Biochemist: The target is an ArsR family transcriptional regulator from Sulfolobaceae, with this sequence: MSDDLKKIIELLNNPVLSNSSRLGILISLYILGKTTFAELQKSTEIPKSSLHMHLQILEENGLVTVKKIPTLSGPRTIVQITEKGVEEIKKYINVIRDIKI

The binder is a nanobody, numbered sequentially along its chain, and it starts as: QVQLVEYGGGSVQAGGYLRLSCVASGSISGIIVTGWYRQAPGKERELVASITSGGDTRYADSVKGRFTISRDNAKNTVYLQMNSLKPEDTAVYYCAAQKIEDIRRVYWGQGTQVTVSS

This is the structural model for those sequences.
């Protein structure tokens, strides 16, 4: 019982993912995989300037990659969750799943 | 892996109209952009119009206001409605697509001839 509480508190004290928008972004990328900035913005409904800021923070912490790549419609920003990002989200999933209610 | 087939090319008089279709088949999951290019003899292939999976459209200046790109997701088909056609629009029109998993690869159709007579 107290072990489960300690795990939950550790997740809440994560300075990067304790922000609800960044947690939501990372979960969205876990579901979507590799995607465009435009699709991610549509899925999360986060304003463009805020999404840019949060992606920068996530990238600086090794949780996502952000690359501008040429396309048929001009340059597009491609966003992808990293292996480290996947492991961080799995921590949340495992803690929630393992809670006995 | 992605096959693109163009339909609807042909010959028309100046001021006429045509509608091109691009039907996608195969591993079509993950297409993020589809577009129309054209190439006249002795010229480079140029972008005409494109549409993203999110519905954003882009047009070459030479076709703005005359051409409309659209998509029918149920039929995996992208259309190019070409109105007020000019002899300068005469070219082979190609459908092209890019997938998220290998965005540097462009999938091309075989092309369809559009000829506009004065």

How does it sit?

Structural biologist: Every structure and binding effect here is computed, so however plausible, none is a measurement. The nanobody surrounds a target loop running from Thr71 to Gly74. Its Val33, Tyr37, Ala96 and Gln98 meet target Leu72, while its Ser50 and Arg58 hydrogen-bond to target Ser73. Binder Ile32 rests on target Thr36. In CDR3, Ile100 lies against the target's strand residues Lys34, Thr35 and Ile78, and Ile103 against its Ile69 and Thr71.

Biochemist: If you tried V33T+T52W in the binder, what would you anticipate?

Structural biologist: Essentially no change in predicted binding. Thr33 in CDR1 keeps target Leu72 and hydrogen-bonds to target Ser73. In CDR2, Thr52 only grazed the target, whereas Trp52 covers its Thr36, Ser73 and Arg76. Binder Asp56 gains a salt bridge to that arginine, but binder Ile100 loses its backbone hydrogen bond to target Lys34. Gains and losses may cancel, and the starting design stays.

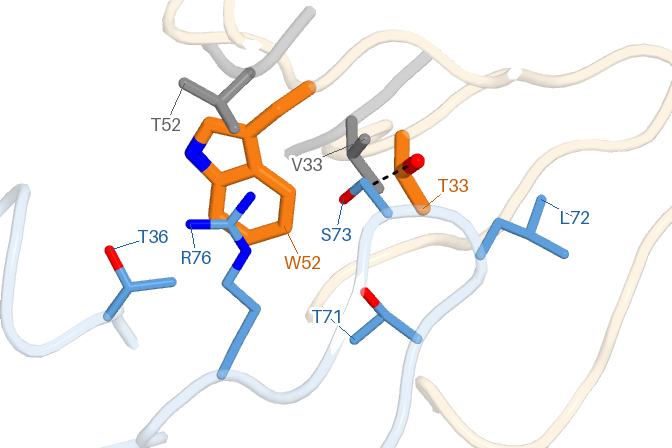
V33T+T52W near target Thr36, Leu72, Ser73 and Arg76, with old side chains gray, new ones orange and target residues blue. Each close-up shows one of several predicted models, with close polar atoms joined by dashes; some don't hold up in repeat predictions, and the text doesn't count them.

Biochemist: Does the I28T mutant bind less well than the running best?

Structural biologist: No, it is predicted to bind about as well. Ile28 in CDR1 has no lasting target contact, so there may be little to lose, though the mutant's placement is uncertain. The mutation isn't kept.

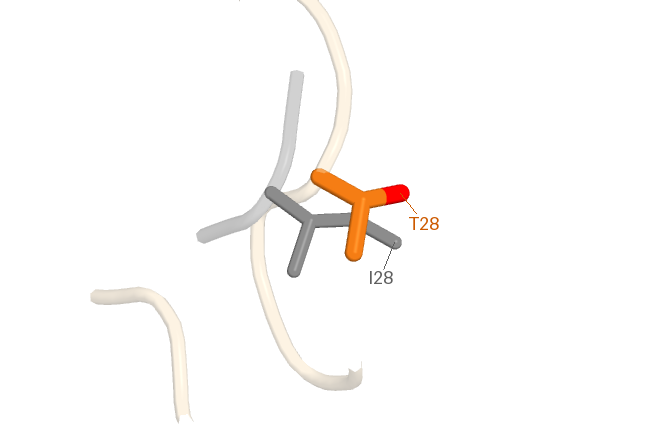
I28T, with no target residue close enough to draw.

Biochemist: Does V33L+A96R impair binding?

Structural biologist: Yes, predicted binding is impaired. Binder Val33 and Ala96, the latter in CDR3, both touch target Leu72. Larger residues might crowd that leucine, and arginine brings a charge to a nonpolar contact. With no reliable placement for the mutant, that is only inference. We keep neither.

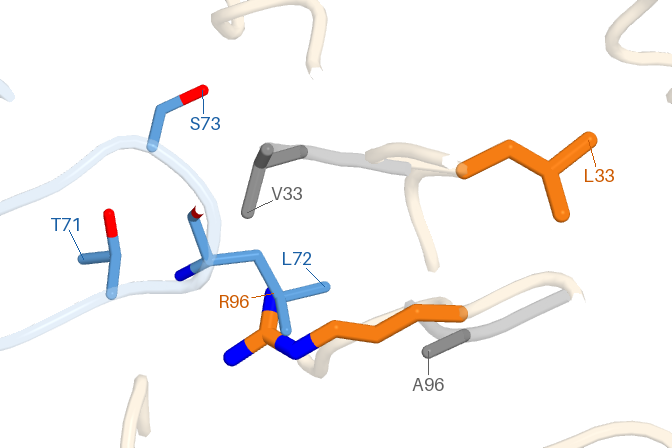
V33L+A96R overlaid on the earlier pose, beside target Thr71, Leu72 and Ser73.

Biochemist: Could G30R+G54I cost the binder some of its grip?

Structural biologist: No, the predicted grip tightens greatly, making this the running best. Gly30 in CDR1 had no steady contact, and Gly54 in CDR2 only brushed target Glu39. Now Arg30 forms a salt bridge with Glu39 and a hydrogen bond to the target's Lys34 backbone, while Ile54 lies against the target helix at Ala38, Glu39 and Lys42. Charge pairing and newly buried surface could both contribute, but I can't divide the credit.

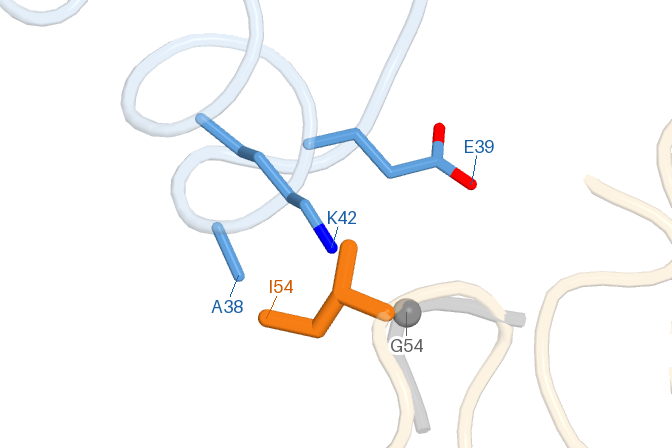
G54I beside target Ala38, Glu39 and Lys42.

Biochemist: Tell me plainly whether R30G+I54L+E101S helps or harms.

Structural biologist: It harms predicted binding, so it is dropped. Leu54 meets the same helix residues as Ile54, and Ser101 in CDR3 skims target Lys34 as Glu101 did. Gly30, however, gives up the salt bridge and hydrogen bond. Losing the arginine is the likeliest cause, though it isn't isolated.

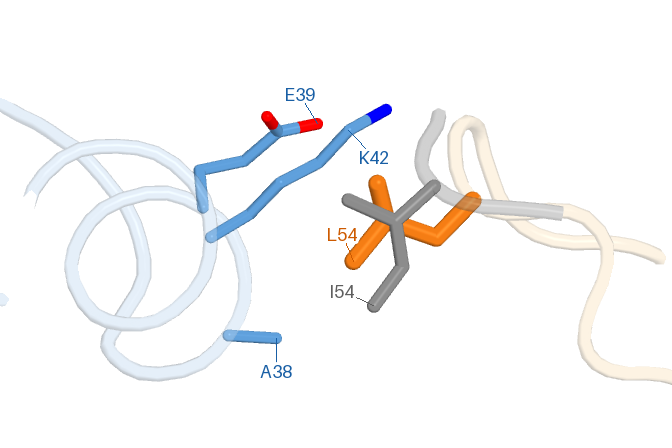
I54L beside target Ala38, Glu39 and Lys42.

Biochemist: What would you expect from T52L+A96F?

Structural biologist: A large predicted decline, with no dependable pose, so we discard it. Binder Thr52 lightly touches target Ser73 and Arg76, and binder Ala96 meets target Leu72. Since an earlier mutant accommodated tryptophan at 52, I suspect the phenylalanine at 96 of crowding the leucine.

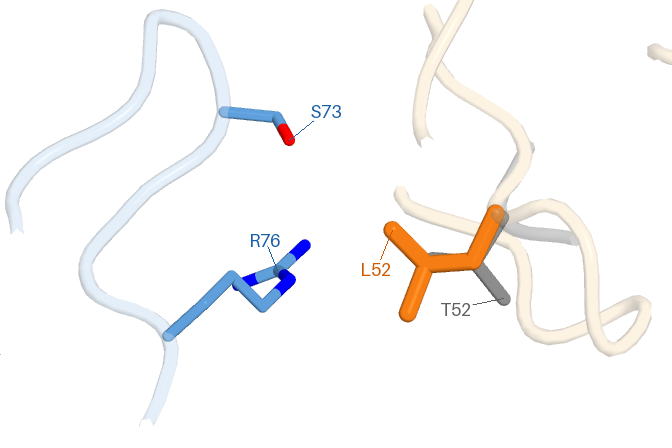
T52L beside target Ser73 and Arg76.

Biochemist: Does I103V bind less well than the running best?

Structural biologist: No, about equally well in the prediction. The shorter CDR3 side chain keeps target Ile69 but lets go of target Thr71, and binder Ala96 slips off target Leu72. Valine apparently supplies enough nonpolar surface here, but the running best is unchanged.

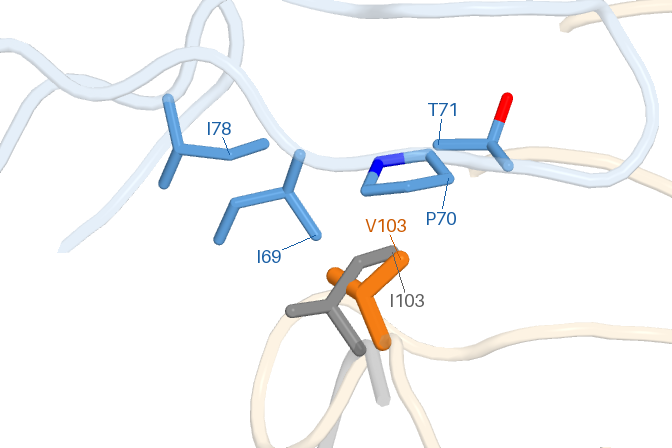
I103V near target Ile69, Pro70, Thr71 and Ile78.

Biochemist: Does R58E+E101Q+I103K impair binding?

Structural biologist: Yes, severely in the prediction, and it is set aside. Arg58 in CDR2 donated a hydrogen bond to the target's Ser73 backbone, which glutamate can't ordinarily do. Lys103 puts a charge where isoleucine met target Ile69 and Thr71, while Glu101 was only marginally involved. The mutant can't be placed reliably, so those first two mutations are merely suspects.

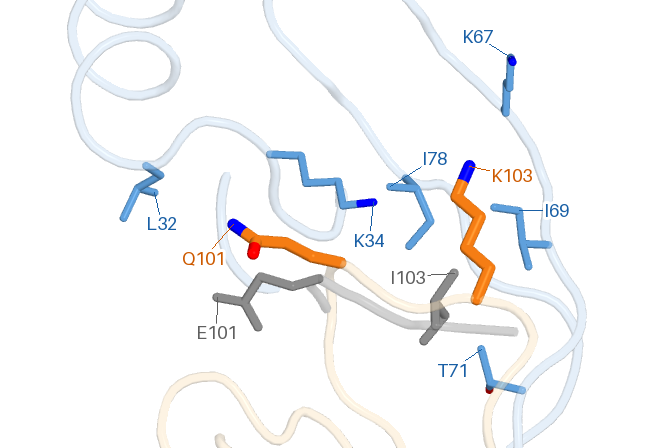
I103K+E101Q overlaid on the earlier pose, near target Lys34, Ile69, Thr71 and Ile78.

Biochemist: Could Q98N loosen the grip?

Structural biologist: No, the modelled grip tightens, and this becomes the running best. Like glutamine, Asn98 in CDR3 touches target Thr71 and Leu72 and hydrogen-bonds to the Leu72 backbone. The differences lie around it. Binder Tyr37 gains a hydrogen bond to that backbone, and binder Leu47 and Ser50 engage target Ser73, although binder Ala96 leaves Leu72. The shorter amide may let the target loop settle closer to the framework.

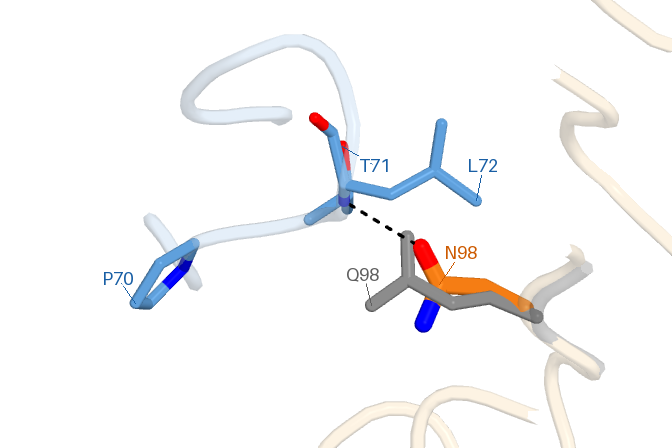
Q98N beside target Pro70, Thr71 and Leu72.

Biochemist: Does R30N+S53Y help or harm?

Structural biologist: It harms predicted binding badly, and isn't kept. Binder Arg30 was bonding to target Lys34, Thr35 and Glu39, and Ser53 in CDR2 also hydrogen-bonded to Glu39. Asparagine lacks arginine's reach and charge, and tyrosine holds its hydroxyl much farther out than serine. Both could disrupt the hold on that glutamate, but no trustworthy pose shows it.

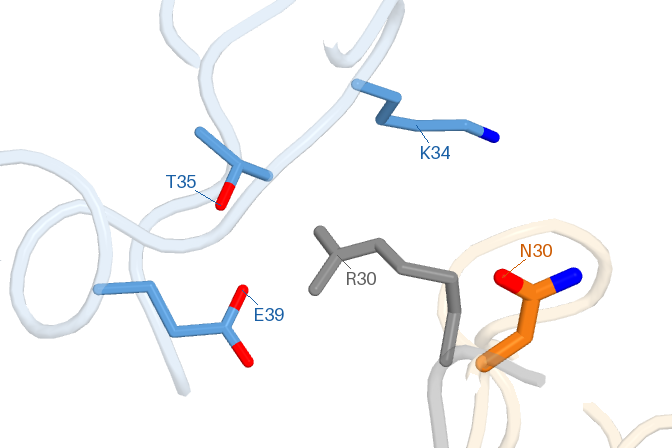
R30N overlaid on the earlier pose, near target Lys34, Thr35 and Glu39.

Biochemist: What do you anticipate for I32F+V33T+T52P?

Structural biologist: A steep decline in predicted binding, without a settled pose, so we leave it behind. Binder Ile32 and Val33 rested on target Thr36 and Leu72 respectively, and binder Thr52 grazed target Arg76. Thr33 was tolerated earlier in different company. That points tentatively to phenylalanine fitting poorly at 32, or proline distorting CDR2.

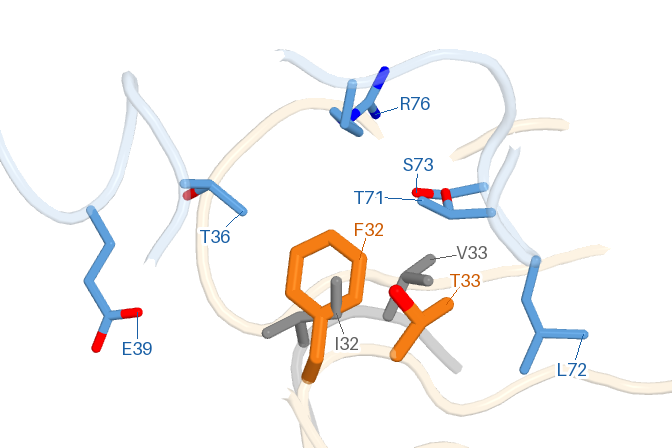
I32F+V33T near target Thr36, Glu39, Leu72, Ser73 and Arg76.

Biochemist: Does R58K+I103V+V106T bind less well than the running best?

Structural biologist: No, it is predicted to bind better, and takes over as the running best. Lys58 preserves the hydrogen bond to the target's Ser73 backbone. Val103 keeps target Ile69 and Ile78 and trades Thr71 for Arg76. Thr106 in CDR3 just reaches target Leu72, where valine had no steady contact.

Nearby, binder Trp108 gains Leu72, binder Val33 moves from Leu72 to Arg76, and binder Tyr37 switches its hydrogen bond to the Ser73 backbone as binder Ser50 loses its bond to that serine. The loop seems to reseat. I103V alone was neutral in an earlier background, so no single mutation earns the credit.

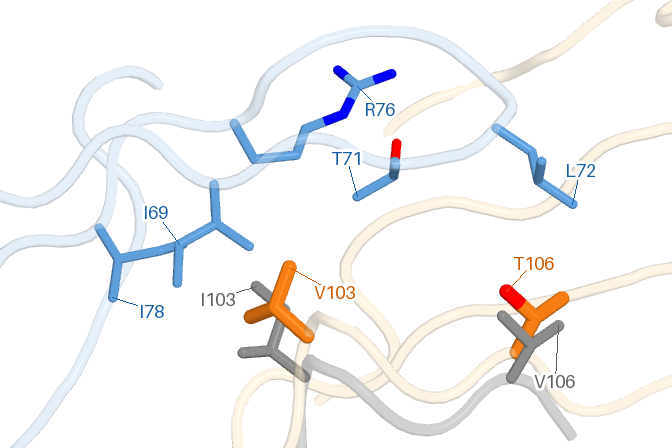
I103V+V106T near target Ile69, Thr71, Leu72, Arg76 and Ile78.

Biochemist: Does V33Y+V103W impair binding?

Structural biologist: Yes, the predicted loss is large, and we keep both valines. They touch target Arg76, with binder Val103 also against target Ile69 and Ile78. Aromatic rings may be too bulky for those spaces, though the mutant's position is too uncertain to say.

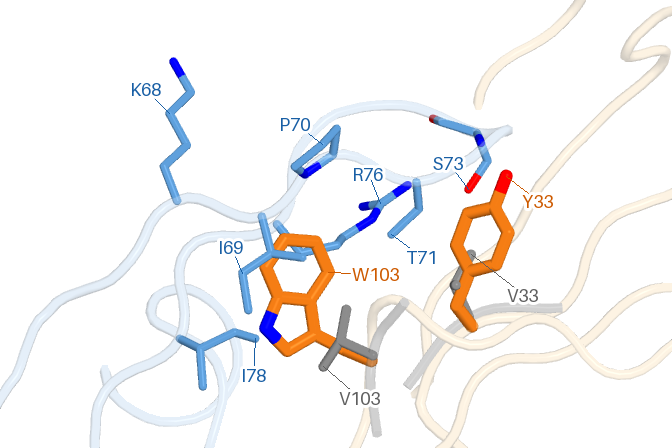
V103W+V33Y overlaid on the earlier pose, near target Ile69, Thr71, Ser73, Arg76 and Ile78.

Biochemist: Could V33I+I100F cost some grip?

Structural biologist: Yes, the predicted grip loosens sharply, and the pair is dropped. Binder Val33 meets target Arg76, while binder Ile100 fits against target Lys34, Thr35 and Ile78 and bonds to Lys34 through its backbone. Both replacements remain nonpolar, so size or shape may be the trouble. No convincing pose emerges to check that.

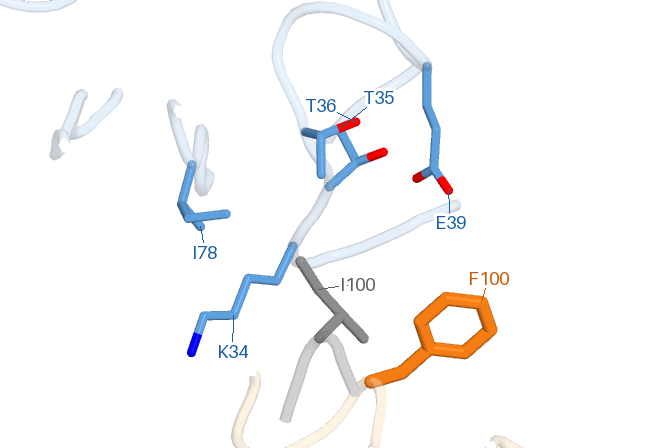
I100F overlaid on the earlier pose, near target Lys34, Thr35, Thr36, Glu39 and Ile78.

Biochemist: Plainly, does S53R+K58L help or harm?

Structural biologist: Neither, really, as predicted, and the running best stands. Binder Arg53 replaces serine's hydrogen bond to target Glu39 with a salt bridge, but binder Arg30 loses its own, so the arginines may be competing. Leu58 can't hydrogen-bond through its side chain and only skims target Ser73. Binder Ser50 regains a bond to that serine, perhaps compensating.

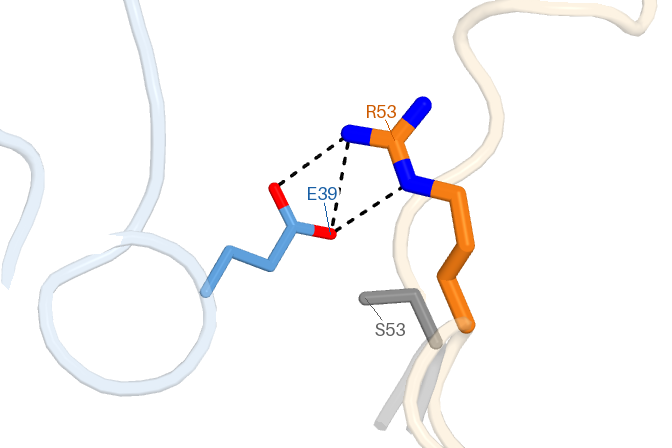
S53R beside target Glu39.

Biochemist: If you tried S50G+S53I+I100M, what would you expect?

Structural biologist: A major predicted decline, so it isn't carried forward. Binder Ser50 only lightly touches target Ser73 in the running best. Ile53 can't supply serine's hydrogen bond to target Glu39, and Met100 substitutes a flexible chain for the branched one against target Lys34, Thr35 and Ile78. Without a credible pose, I can't apportion the loss.

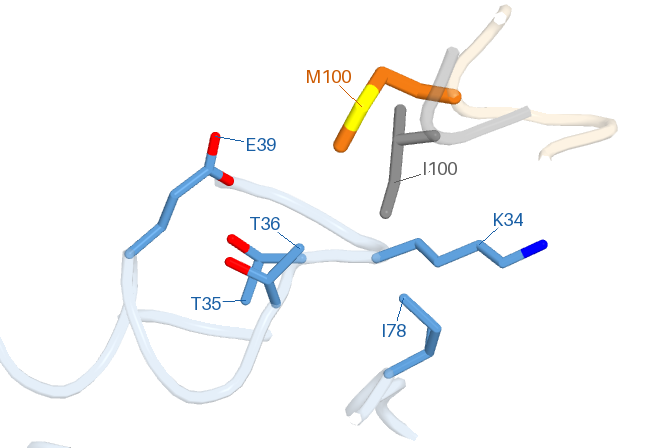
I100M overlaid on the earlier pose, near target Lys34, Thr35, Thr36, Glu39 and Ile78.

Biochemist: Does I100F+R104H bind less well than the running best?

Structural biologist: Yes, less well by prediction, and it isn't adopted. His104 in CDR3 touches target Ile69 as arginine did. Phe100 keeps isoleucine's partners and spreads to target Thr36 and Glu39, but its backbone hydrogen bond to target Lys34 goes, as does binder Ile32's contact with Thr36. The ring may displace its neighbor, so covering more target needn't mean fitting better.

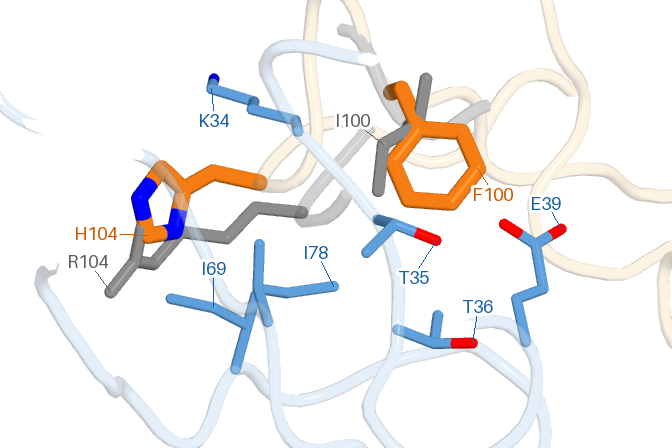
I100F+R104H near target Lys34, Thr35, Thr36, Glu39, Ile69 and Ile78.

Biochemist: Does V33I+S53D+T106I impair binding?

Structural biologist: Yes, heavily in the prediction, and we discard it. Asp53 would put a negative charge beside target Glu39, where serine made a hydrogen bond. Ile33 adds bulk near target Arg76, and Ile106 replaces a polar residue grazing target Leu72. Repulsion is plausible, but the placement is unreliable, and V33I also appeared in another much weaker mutant.

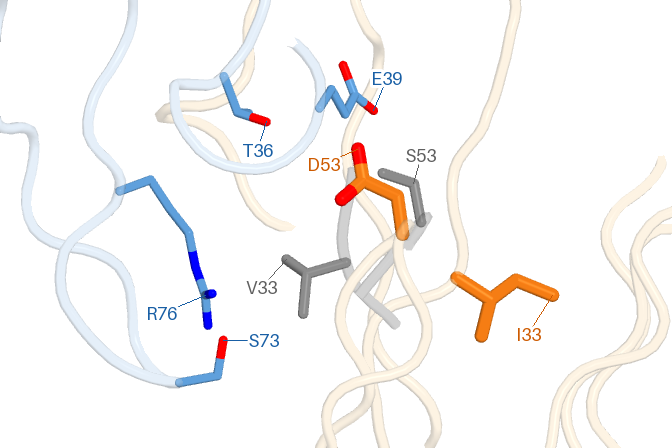
S53D+V33I overlaid on the earlier pose, near target Thr36, Glu39, Ser73 and Arg76.

Biochemist: Could I32Q cost the binder some grip?

Structural biologist: Yes, the predicted grip loosens greatly, so isoleucine stays. Gln32 still touches target Thr36 and adds a hydrogen bond to target Arg76. Yet binder Arg30 loses its salt bridge, binder Val33 leaves Arg76, and binder Tyr37 loses its bond to the target's Ser73 backbone. As the sole mutation, it suggests that Ile32 helps position its neighbors in a way the new hydrogen bond can't replace.

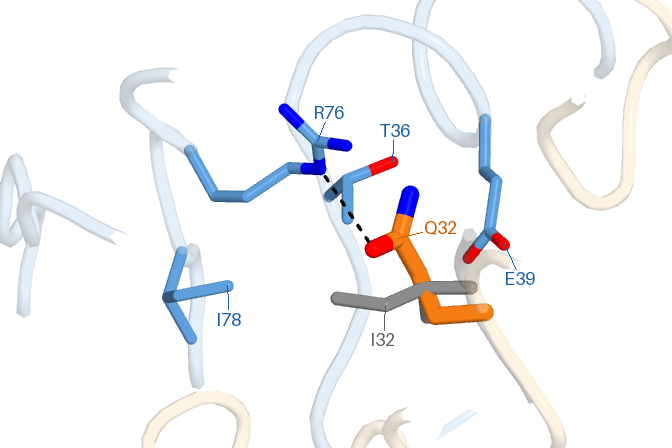
I32Q near target Thr36, Glu39, Arg76 and Ile78.

Biochemist: Which design is best overall?

Structural biologist: The one carrying G30R+G54I+R58K+Q98N+I103V+V106T. It is predicted to bind far better than the start, with moderate confidence in its interface. Its sequence is: QVQLVEYGGGSVQAGGYLRLSCVASGSISRIIVTGWYRQAPGKERELVASITSIGDTKYADSVKGRFTISRDNAKNTVYLQMNSLKPEDTAVYYCAANKIEDVRRTYWGQGTQVTVSS

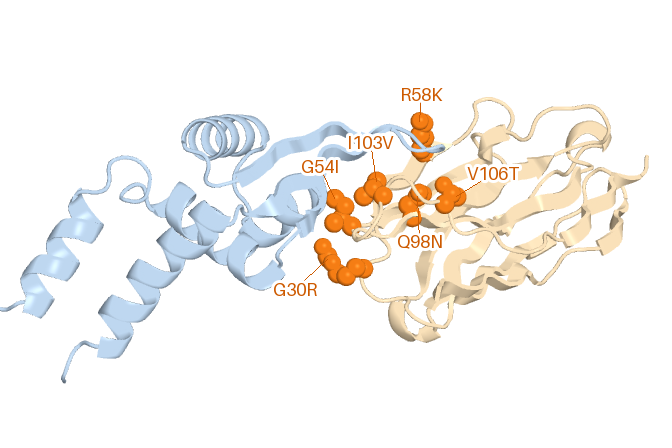
The final complex, with the target pale blue, the binder pale orange and side chains that differ from the start as orange spheres.

Biochemist: So what does this target want from a binder?

Structural biologist: At the target helix, the predictions favor a long, positive side chain at binder position 30 and a small hydrogen-bond donor at 53, both engaging target Glu39, with a branched nonpolar residue at 54. Against the target strands, they favor isoleucine at binder positions 32 and 100 and compact valines at 33 and 103. Around target Leu72 and Ser73, they favor the framework's Tyr37, Leu47 and Trp108, with a donor such as lysine at 58. The shorter amide at 98 helps too, though it isn't among the final design's steady contacts.

They disfavor glutamine at 32 most directly. From combined mutations, and so less certainly, they argue against losing Arg30, adding bulk at 33, 96, 100 or 103, and placing acids at 53 or 58. An added contact appears worthwhile only if the surrounding fit survives.